The starting design is a 69-residue minibinder that lays its second and third helices against the chi subunit of DNA polymerase III from Alphaproteobacteria. All structures and effects described here are unverified predictions from a structural model, not measurements.

Target sequence: MTDISFYHLQRQSLNQALPKLLQKVLERGHRAVVITGNKEMMEELDQVLWSFDPASFLPHGSKGYKWADSQPVYISTEMENPNKADVLVLTDGCKMEDFDGFARVLEMFDGTDPEKVQAARERWTAYKSSGHTLTYWQQTEAGGWSQKAS

Starting binder sequence: DSEDEKEVKRIERQVEEAEKSGNPEEVKRVMEKIIEFTLKMRKKGKELQAKGKELMQRLNHVYAELEAQ

This is the structural model for those sequences.
Amino acid sequence: MTDISFYHLQRQSLNQALPKLLQKVLERGHRAVVITGNKEMMEELDQVLWSFDPASFLPHGSKGYKWADSQPVYISTEMENPNKADVLVLTDGCKMEDFDGFARVLEMFDGTDPEKVQAARERWTAYKSSGHTLTYWQQTEAGGWSQKAS
Amino acid sequence: DSEDEKEVKRIERQVEEAEKSGNPEEVKRVMEKIIEFTLKMRKKGKELQAKGKELMQRLNHVYAELEAQ
């Protein structure tokens, strides 16, 4: 049983929303691994984490970095956990069969794409049937997050 | 003049030494110190993170040169 939070993106892209969530993960003393669907997404997110807030620093590495074990945030295109993260971030509907070792899972998906919304609903149903604790966040017009009833 | 500002100065000197030596073990160790300091500043809400980012980018340059060999 794992805590799984679904993030229904609307007004912001993944690259606009995820850095703020990762800041909160690090503030709470946790480590994260982020799984992207392809190398282009990984490289783009890597660059975004350097530049999204000039006054802040999110230490991170990505696939190919040999000292992944030192990074509190690691981005990969493979289902792996080389930085011993306790928070797993899944993007673009990436599916993982086993959440073993993670305290929390963040499922981030493009809520403006009907096919991705439907795929997320199917994952929700499957995870609920497996006994996971689920929370659903929908992005408000102001860019915040509103919890929806499960 | 806070203890946190003194720690930044110490780390900066360590970055200079790692740059000069190019020793991979030293580069990794100093990167880890920068990360630890940055996480401490996040818990305190301090705004010294920008300096940590600068120092890490200097070490990332050394890392890139080591990889090119």

Binder helix 2 runs from the target's Trp67 and Asp69, across Pro59, Pro72 and Phe57, to the helix bearing Gln23 and Leu26. Binder helix 3 contacts the target's Trp50 and the loop segments around Phe57 and Lys66. Each mutant is built on, and compared with, the best design so far, called the incumbent.

Applied to this binder, K28E+I35A is predicted to be strongly detrimental to binding. Binder Lys28 lies against target Trp67 and forms a salt bridge with Asp69, whereas Glu28 carries the same charge as that aspartate and keeps no steady contact. Binder Ile35 covers target Pro59 and Pro72, but the smaller Ala35 meets Phe57 in a different pose. Either loss could be responsible.

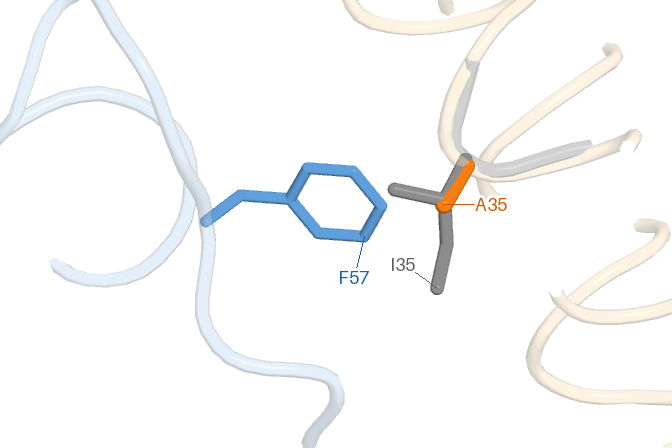
I35A near target Phe57, with the old binder overlaid on the new pose (old side chain gray, new one orange, target residues blue). Each close-up shows one of several predicted models, with close polar atoms joined by dashes; a bond that most other predictions lack is treated as absent in the text.

When R42V+Q49L is introduced, the modelled complex is much weaker. Binder Arg42 and Gln49 each hydrogen-bond to the backbone of target Phe57, which neither replacement side chain can do. Val42 contacts target Glu27 instead of Gln23, and Leu49 only grazes Ala55, Ser56 and Phe57, so the lost bonds seem poorly compensated.

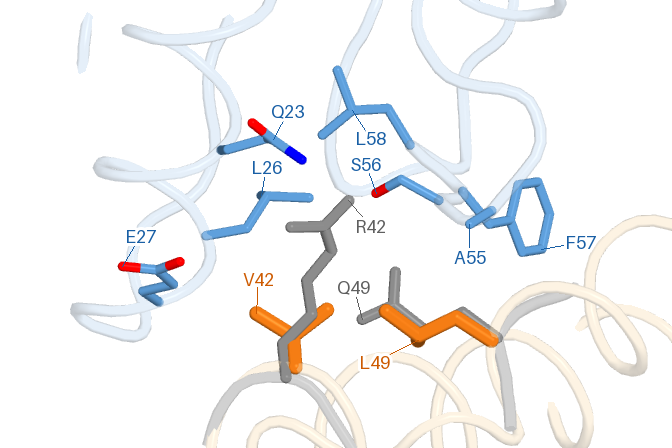
R42V+Q49L with target Gln23, Glu27 and Ala55 to Leu58.

The S21T+R42L mutant is predicted to associate more readily than the incumbent, and replaces it. Binder Leu42 gives up the arginine's backbone bond but rests against target Leu26 and Glu27, while binder Ile35 gains Ser70 and Lys43 gains Glu27. Position 21, in binder helix 1, has no steady target contact either way. Leucine's nonpolar packing is thus the likelier cause, although it is not tested alone.

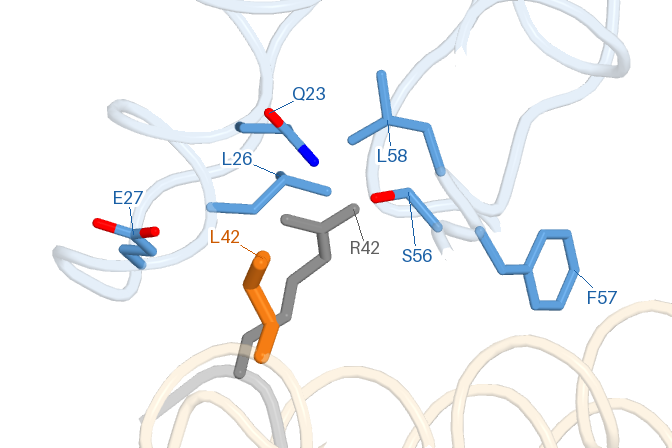
R42L with target Gln23, Leu26, Glu27 and Phe57.

Benchmarked against the incumbent, Y63Q ranks lower for predicted binding. Binder Tyr63 spreads across target Tyr65, Lys66 and Trp67 and hydrogen-bonds to the Lys66 backbone. Gln63 offers only a hydrogen bond to Trp67, and a salt bridge between binder Glu67 and target Lys66 disappears. This loop appears to prefer a broad ring to a slender amide.

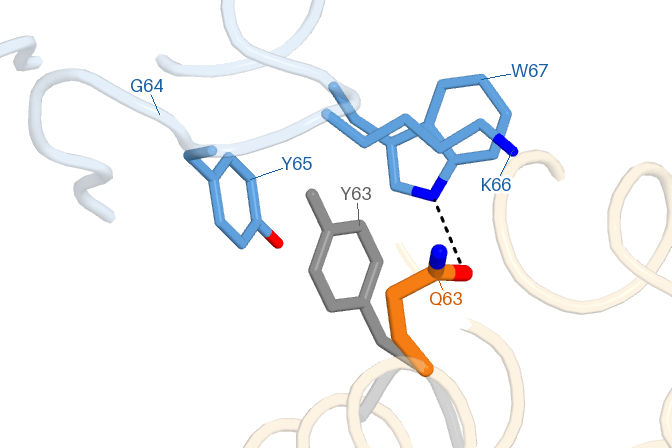
Y63Q with the target loop from Gly64 to Trp67.

The computed outcome of L39S+Y63M for engagement of the target is a large loss. Binder Ser39, small and polar, abandons the leucine's contact with target Leu26. Met63 still touches target Lys66 and Trp67 but loses Tyr65 and the backbone bond, and binder Glu67 again loses its salt bridge. Thinner packing at both sites probably contributes.

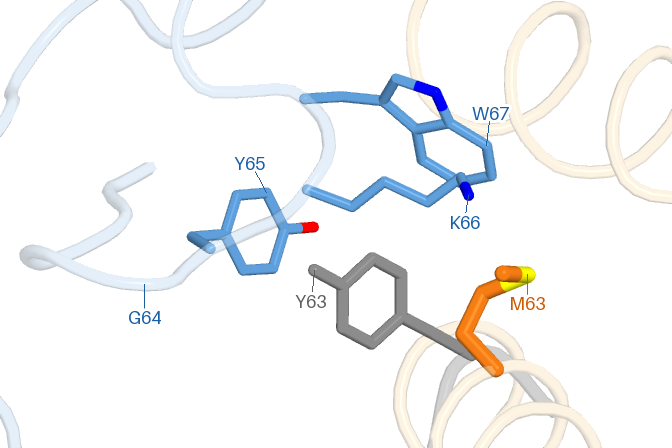
Y63M with target Tyr65, Lys66 and Trp67.

K43R is predicted to be essentially neutral for binding. Binder Arg43 lies against target Glu27 as the lysine does, preserving both charge and contact, and the incumbent stands.

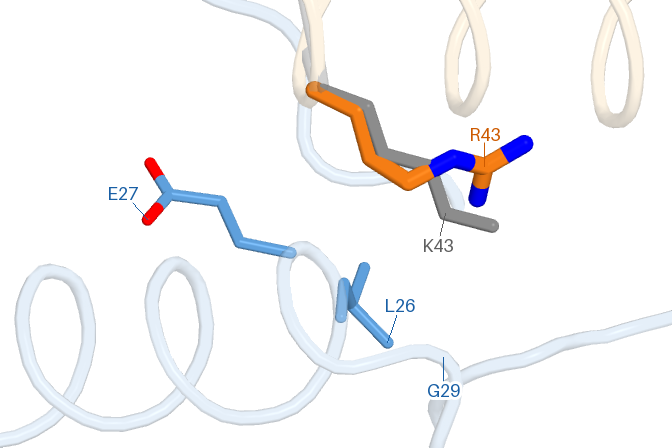
K43R with target Leu26, Glu27 and Gly29.

With K43L+E67D, the modelled complex is about as tight as before, and neither mutation is kept. Binder Leu43 still contacts target Glu27, suggesting that positive charge matters little here. The shorter Asp67 maintains the binder's salt bridge to target Lys66.

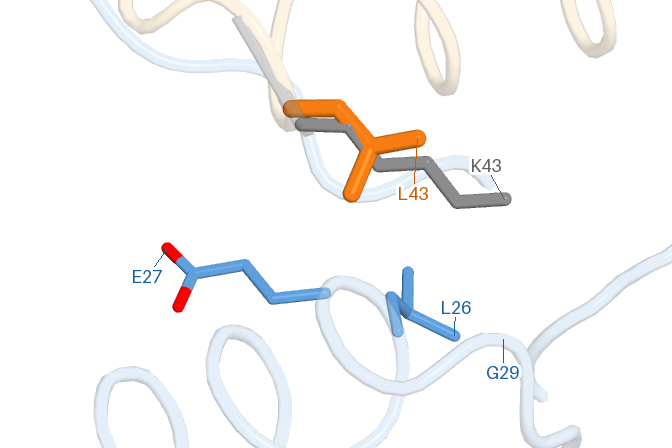
K43L with target Leu26, Glu27 and Gly29.

The T38I mutant is expected to associate about as readily as the incumbent. In binder helix 2, threonine and isoleucine both touch target Phe57 and Pro59, so the more hydrophobic side chain finds no new partner. Thr38 stays.

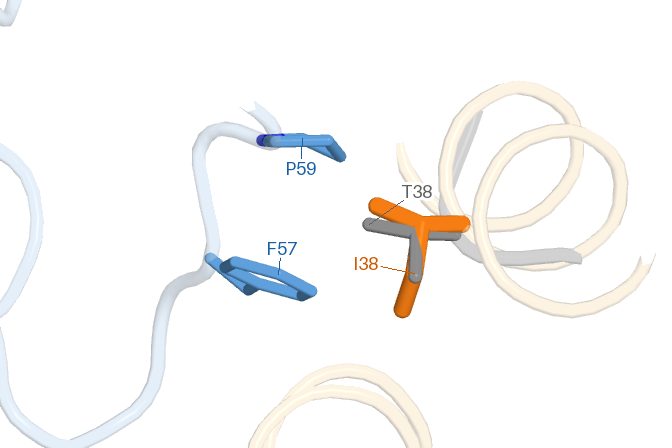
T38I with target Phe57 and Pro59.

Against the incumbent, Q49V+M56Y ranks higher for predicted binding and is carried forward. Binder Met56 contacts only target Phe57, whereas Tyr56 reaches Trp50, Phe57, Pro59 and Gln71 and hydrogen-bonds to Gln71. A ring with a polar tip suits this mixed surface and plausibly drives the gain, since Val49 forfeits the glutamine's backbone bond and only brushes the target. Contacts elsewhere rearrange: binder Leu39 gains target Phe57, while Thr38 loses Pro59 and Leu42 loses Leu26.

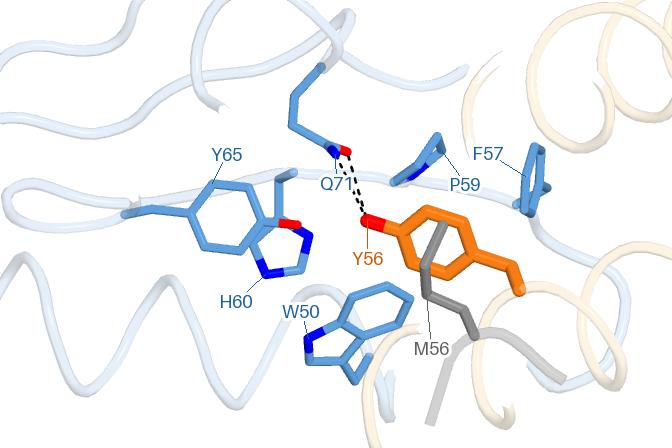
M56Y with target Trp50, Phe57, Pro59 and Gln71.

For I35L+N60V, the predicted outcome is a large loss of engagement. Binder Leu35 keeps target Pro59 but trades Pro72 for Phe57, and Val60 loses the asparagine's faint contact with Trp50 and Tyr65. Binder Tyr63 also loses its backbone bond to target Lys66. Isoleucine's shape may matter between the prolines, but these modest changes do not fully explain so large a drop.

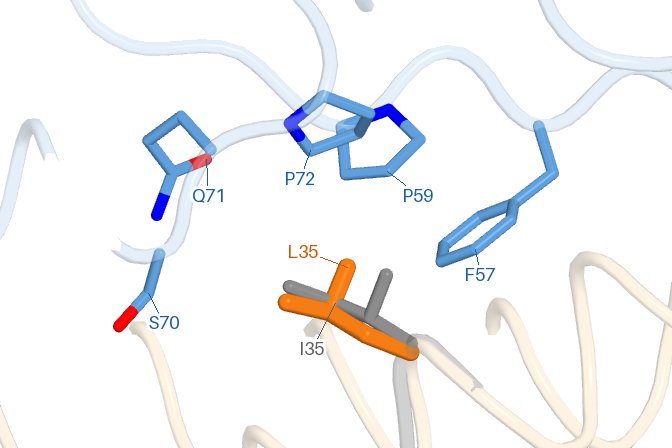
I35L with target Phe57, Pro59 and Pro72.

Applied to the incumbent, Y63F+E67K is predicted to be severely detrimental. Binder Phe63 preserves the ring's packing but lacks the hydroxyl for bonding to the target Lys66 backbone. Binder Lys67 replaces an acid paired with Lys66 by a like charge, and only skims Gly64 and Tyr65. Both polar links to this lysine vanish together, so their importance cannot be separated.

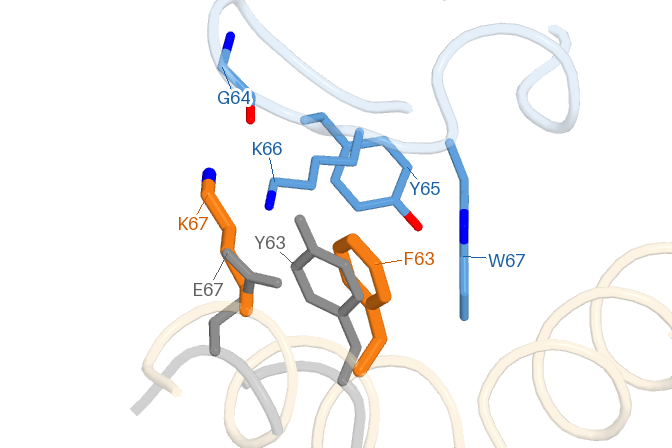
Y63F+E67K with the target loop from Gly64 to Trp67.

When L42I+Y56W is introduced, the modelled complex is weaker. Binder Ile42 contacts target Phe57 rather than Glu27. Trp56 keeps the bond to target Gln71 and adds one to the His60 backbone, while exchanging Phe57 for Pro72. However, the pose shifts, separating binder Lys28 from target Trp67 and breaking the bond from binder Glu32 to Ser70. The bulkier ring may gain locally at the expense of the overall fit, though Ile42 could also be responsible.

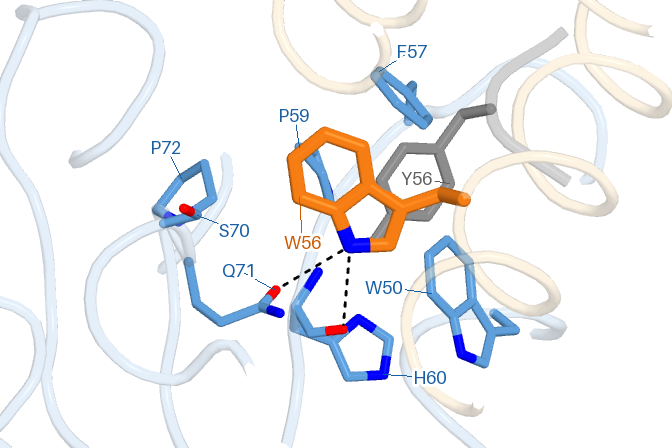
Y56W with target Trp50, Pro59, His60, Gln71 and Pro72.

The K28L+L39F mutant is predicted to associate far less readily than the incumbent. Leucine cannot reproduce the salt bridge from binder Lys28 to target Asp69, and Phe39 adds bulk where Leu39 meets target Leu26 and Phe57. The model finds no reliable placement for this mutant, so its contacts cannot be interpreted.

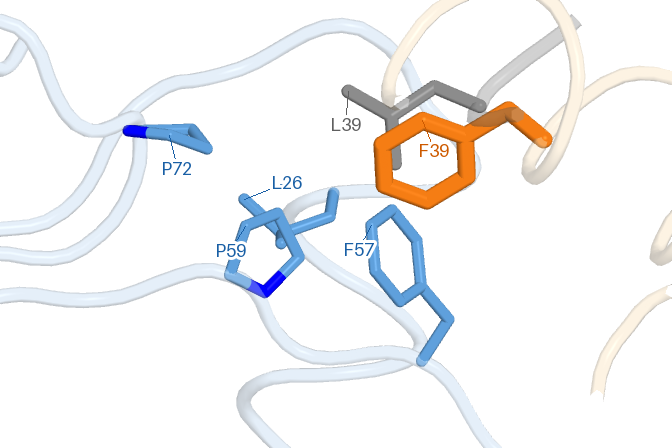
L39F with target Leu26, Phe57, Pro59 and Pro72.

Benchmarked against the incumbent, V27F+K28N ranks far lower for predicted binding, and its placement is also uncertain. Both original binder residues rest on target Trp67; Phe27 is much larger than valine, and Asn28 is short and uncharged. Every mutant that replaces Lys28 fares very poorly, which suggests that the lysine matters, although each carries a second mutation.

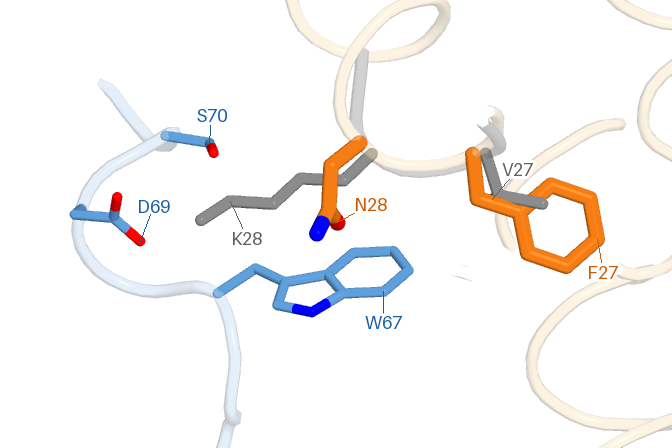
V27F+K28N overlaid on the earlier design's pose, with target Trp67, Asp69 and Ser70.

The computed outcome of V27T+L39Y is little change in engagement, and the incumbent remains. Binder Thr27, similar in shape to valine, stays on target Trp67. Tyr39 leaves target Leu26 but touches Phe57 and hydrogen-bonds to its backbone. The pose shifts, and binder Glu32 loses both its bond to target Ser70 and its unfavorable proximity to Asp69. Gains and losses apparently balance, so a ring at position 39 can be accommodated.

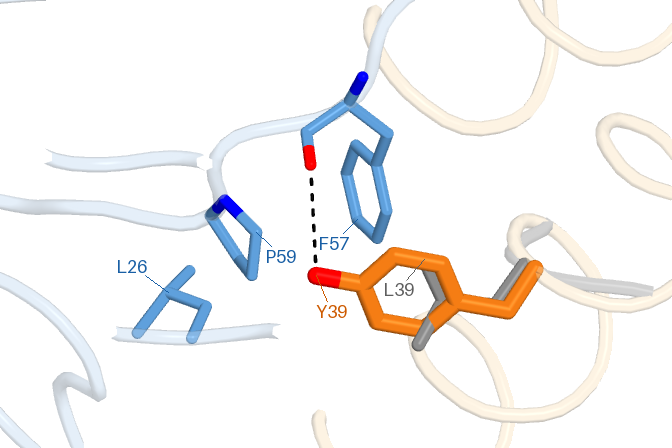
L39Y with target Leu26, Phe57 and Pro59, the old binder overlaid on the new pose.

Applied to the present incumbent, T38I is predicted to be beneficial for binding and is adopted. Binder Thr38 has touched only target Phe57 since Q49V+M56Y, and Ile38 restores contact with Pro59. Among other adjustments, binder Leu39 moves from target Phe57 to Pro72, Leu42 moves from Glu27 to Gln23, and Met31 leaves Trp67. The mutation was neutral earlier, when threonine already reached Pro59, so its value appears to depend on the surrounding packing.

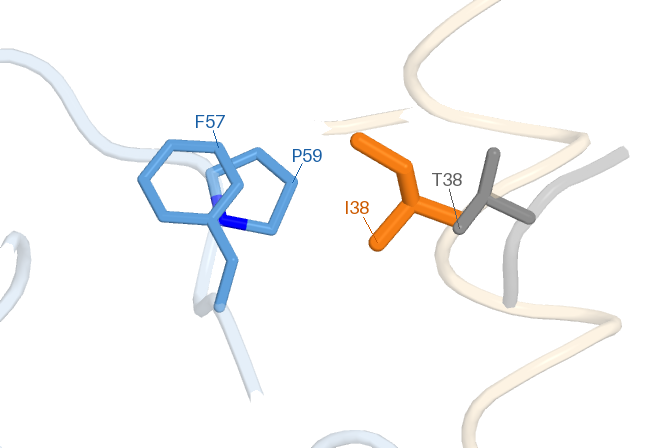
T38I in the Val49 and Tyr56 background, with target Phe57 and Pro59.

The best design is this last mutant, S21T+T38I+R42L+Q49V+M56Y relative to the start. It ranks far above the starting design for predicted binding, and its interface is modelled with confidence.

Final binder sequence: DSEDEKEVKRIERQVEEAEKTGNPEEVKRVMEKIIEFILKMLKKGKELVAKGKELYQRLNHVYAELEAQ

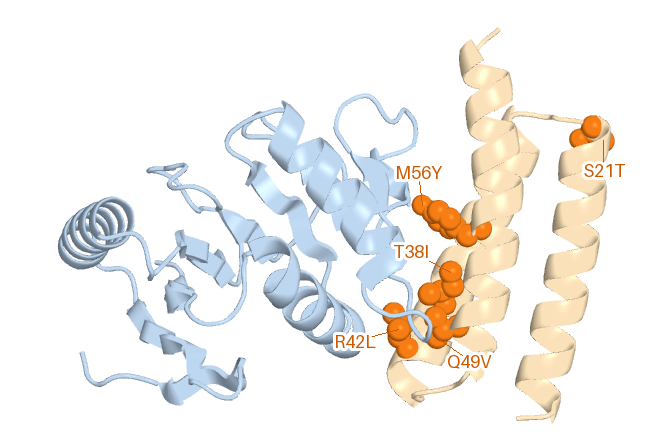
The final complex, with the target pale blue, the binder pale orange and side chains that differ from the start shown as orange spheres.

The predictions favor close nonpolar coverage of the target's Trp50, Phe57, Pro59 and Pro72. On the binder, this means isoleucine at 35 and 38, and a tyrosine at 56 that also hydrogen-bonds to target Gln71 and the His60 backbone. Leucines at 39 and 42 extend the coverage toward target Leu26 and Gln23. At the target's Tyr65 to Asp69 segment, the predictions favor packing combined with polar links: lysine at binder position 28, a tyrosine at 63 and an acid at 67. Binder position 43 is permissive, accepting lysine, arginine or leucine.

The predictions disfavor glutamine at binder position 63. With less certainty, because the mutations come in pairs, they also argue against removing Lys28 or the Tyr63 hydroxyl, reversing the charge at 67, shrinking or reshaping Ile35, placing serine at 39, or using valine or isoleucine at 42. Added bulk appears most useful where it fills a gap without displacing the binder from its other contacts.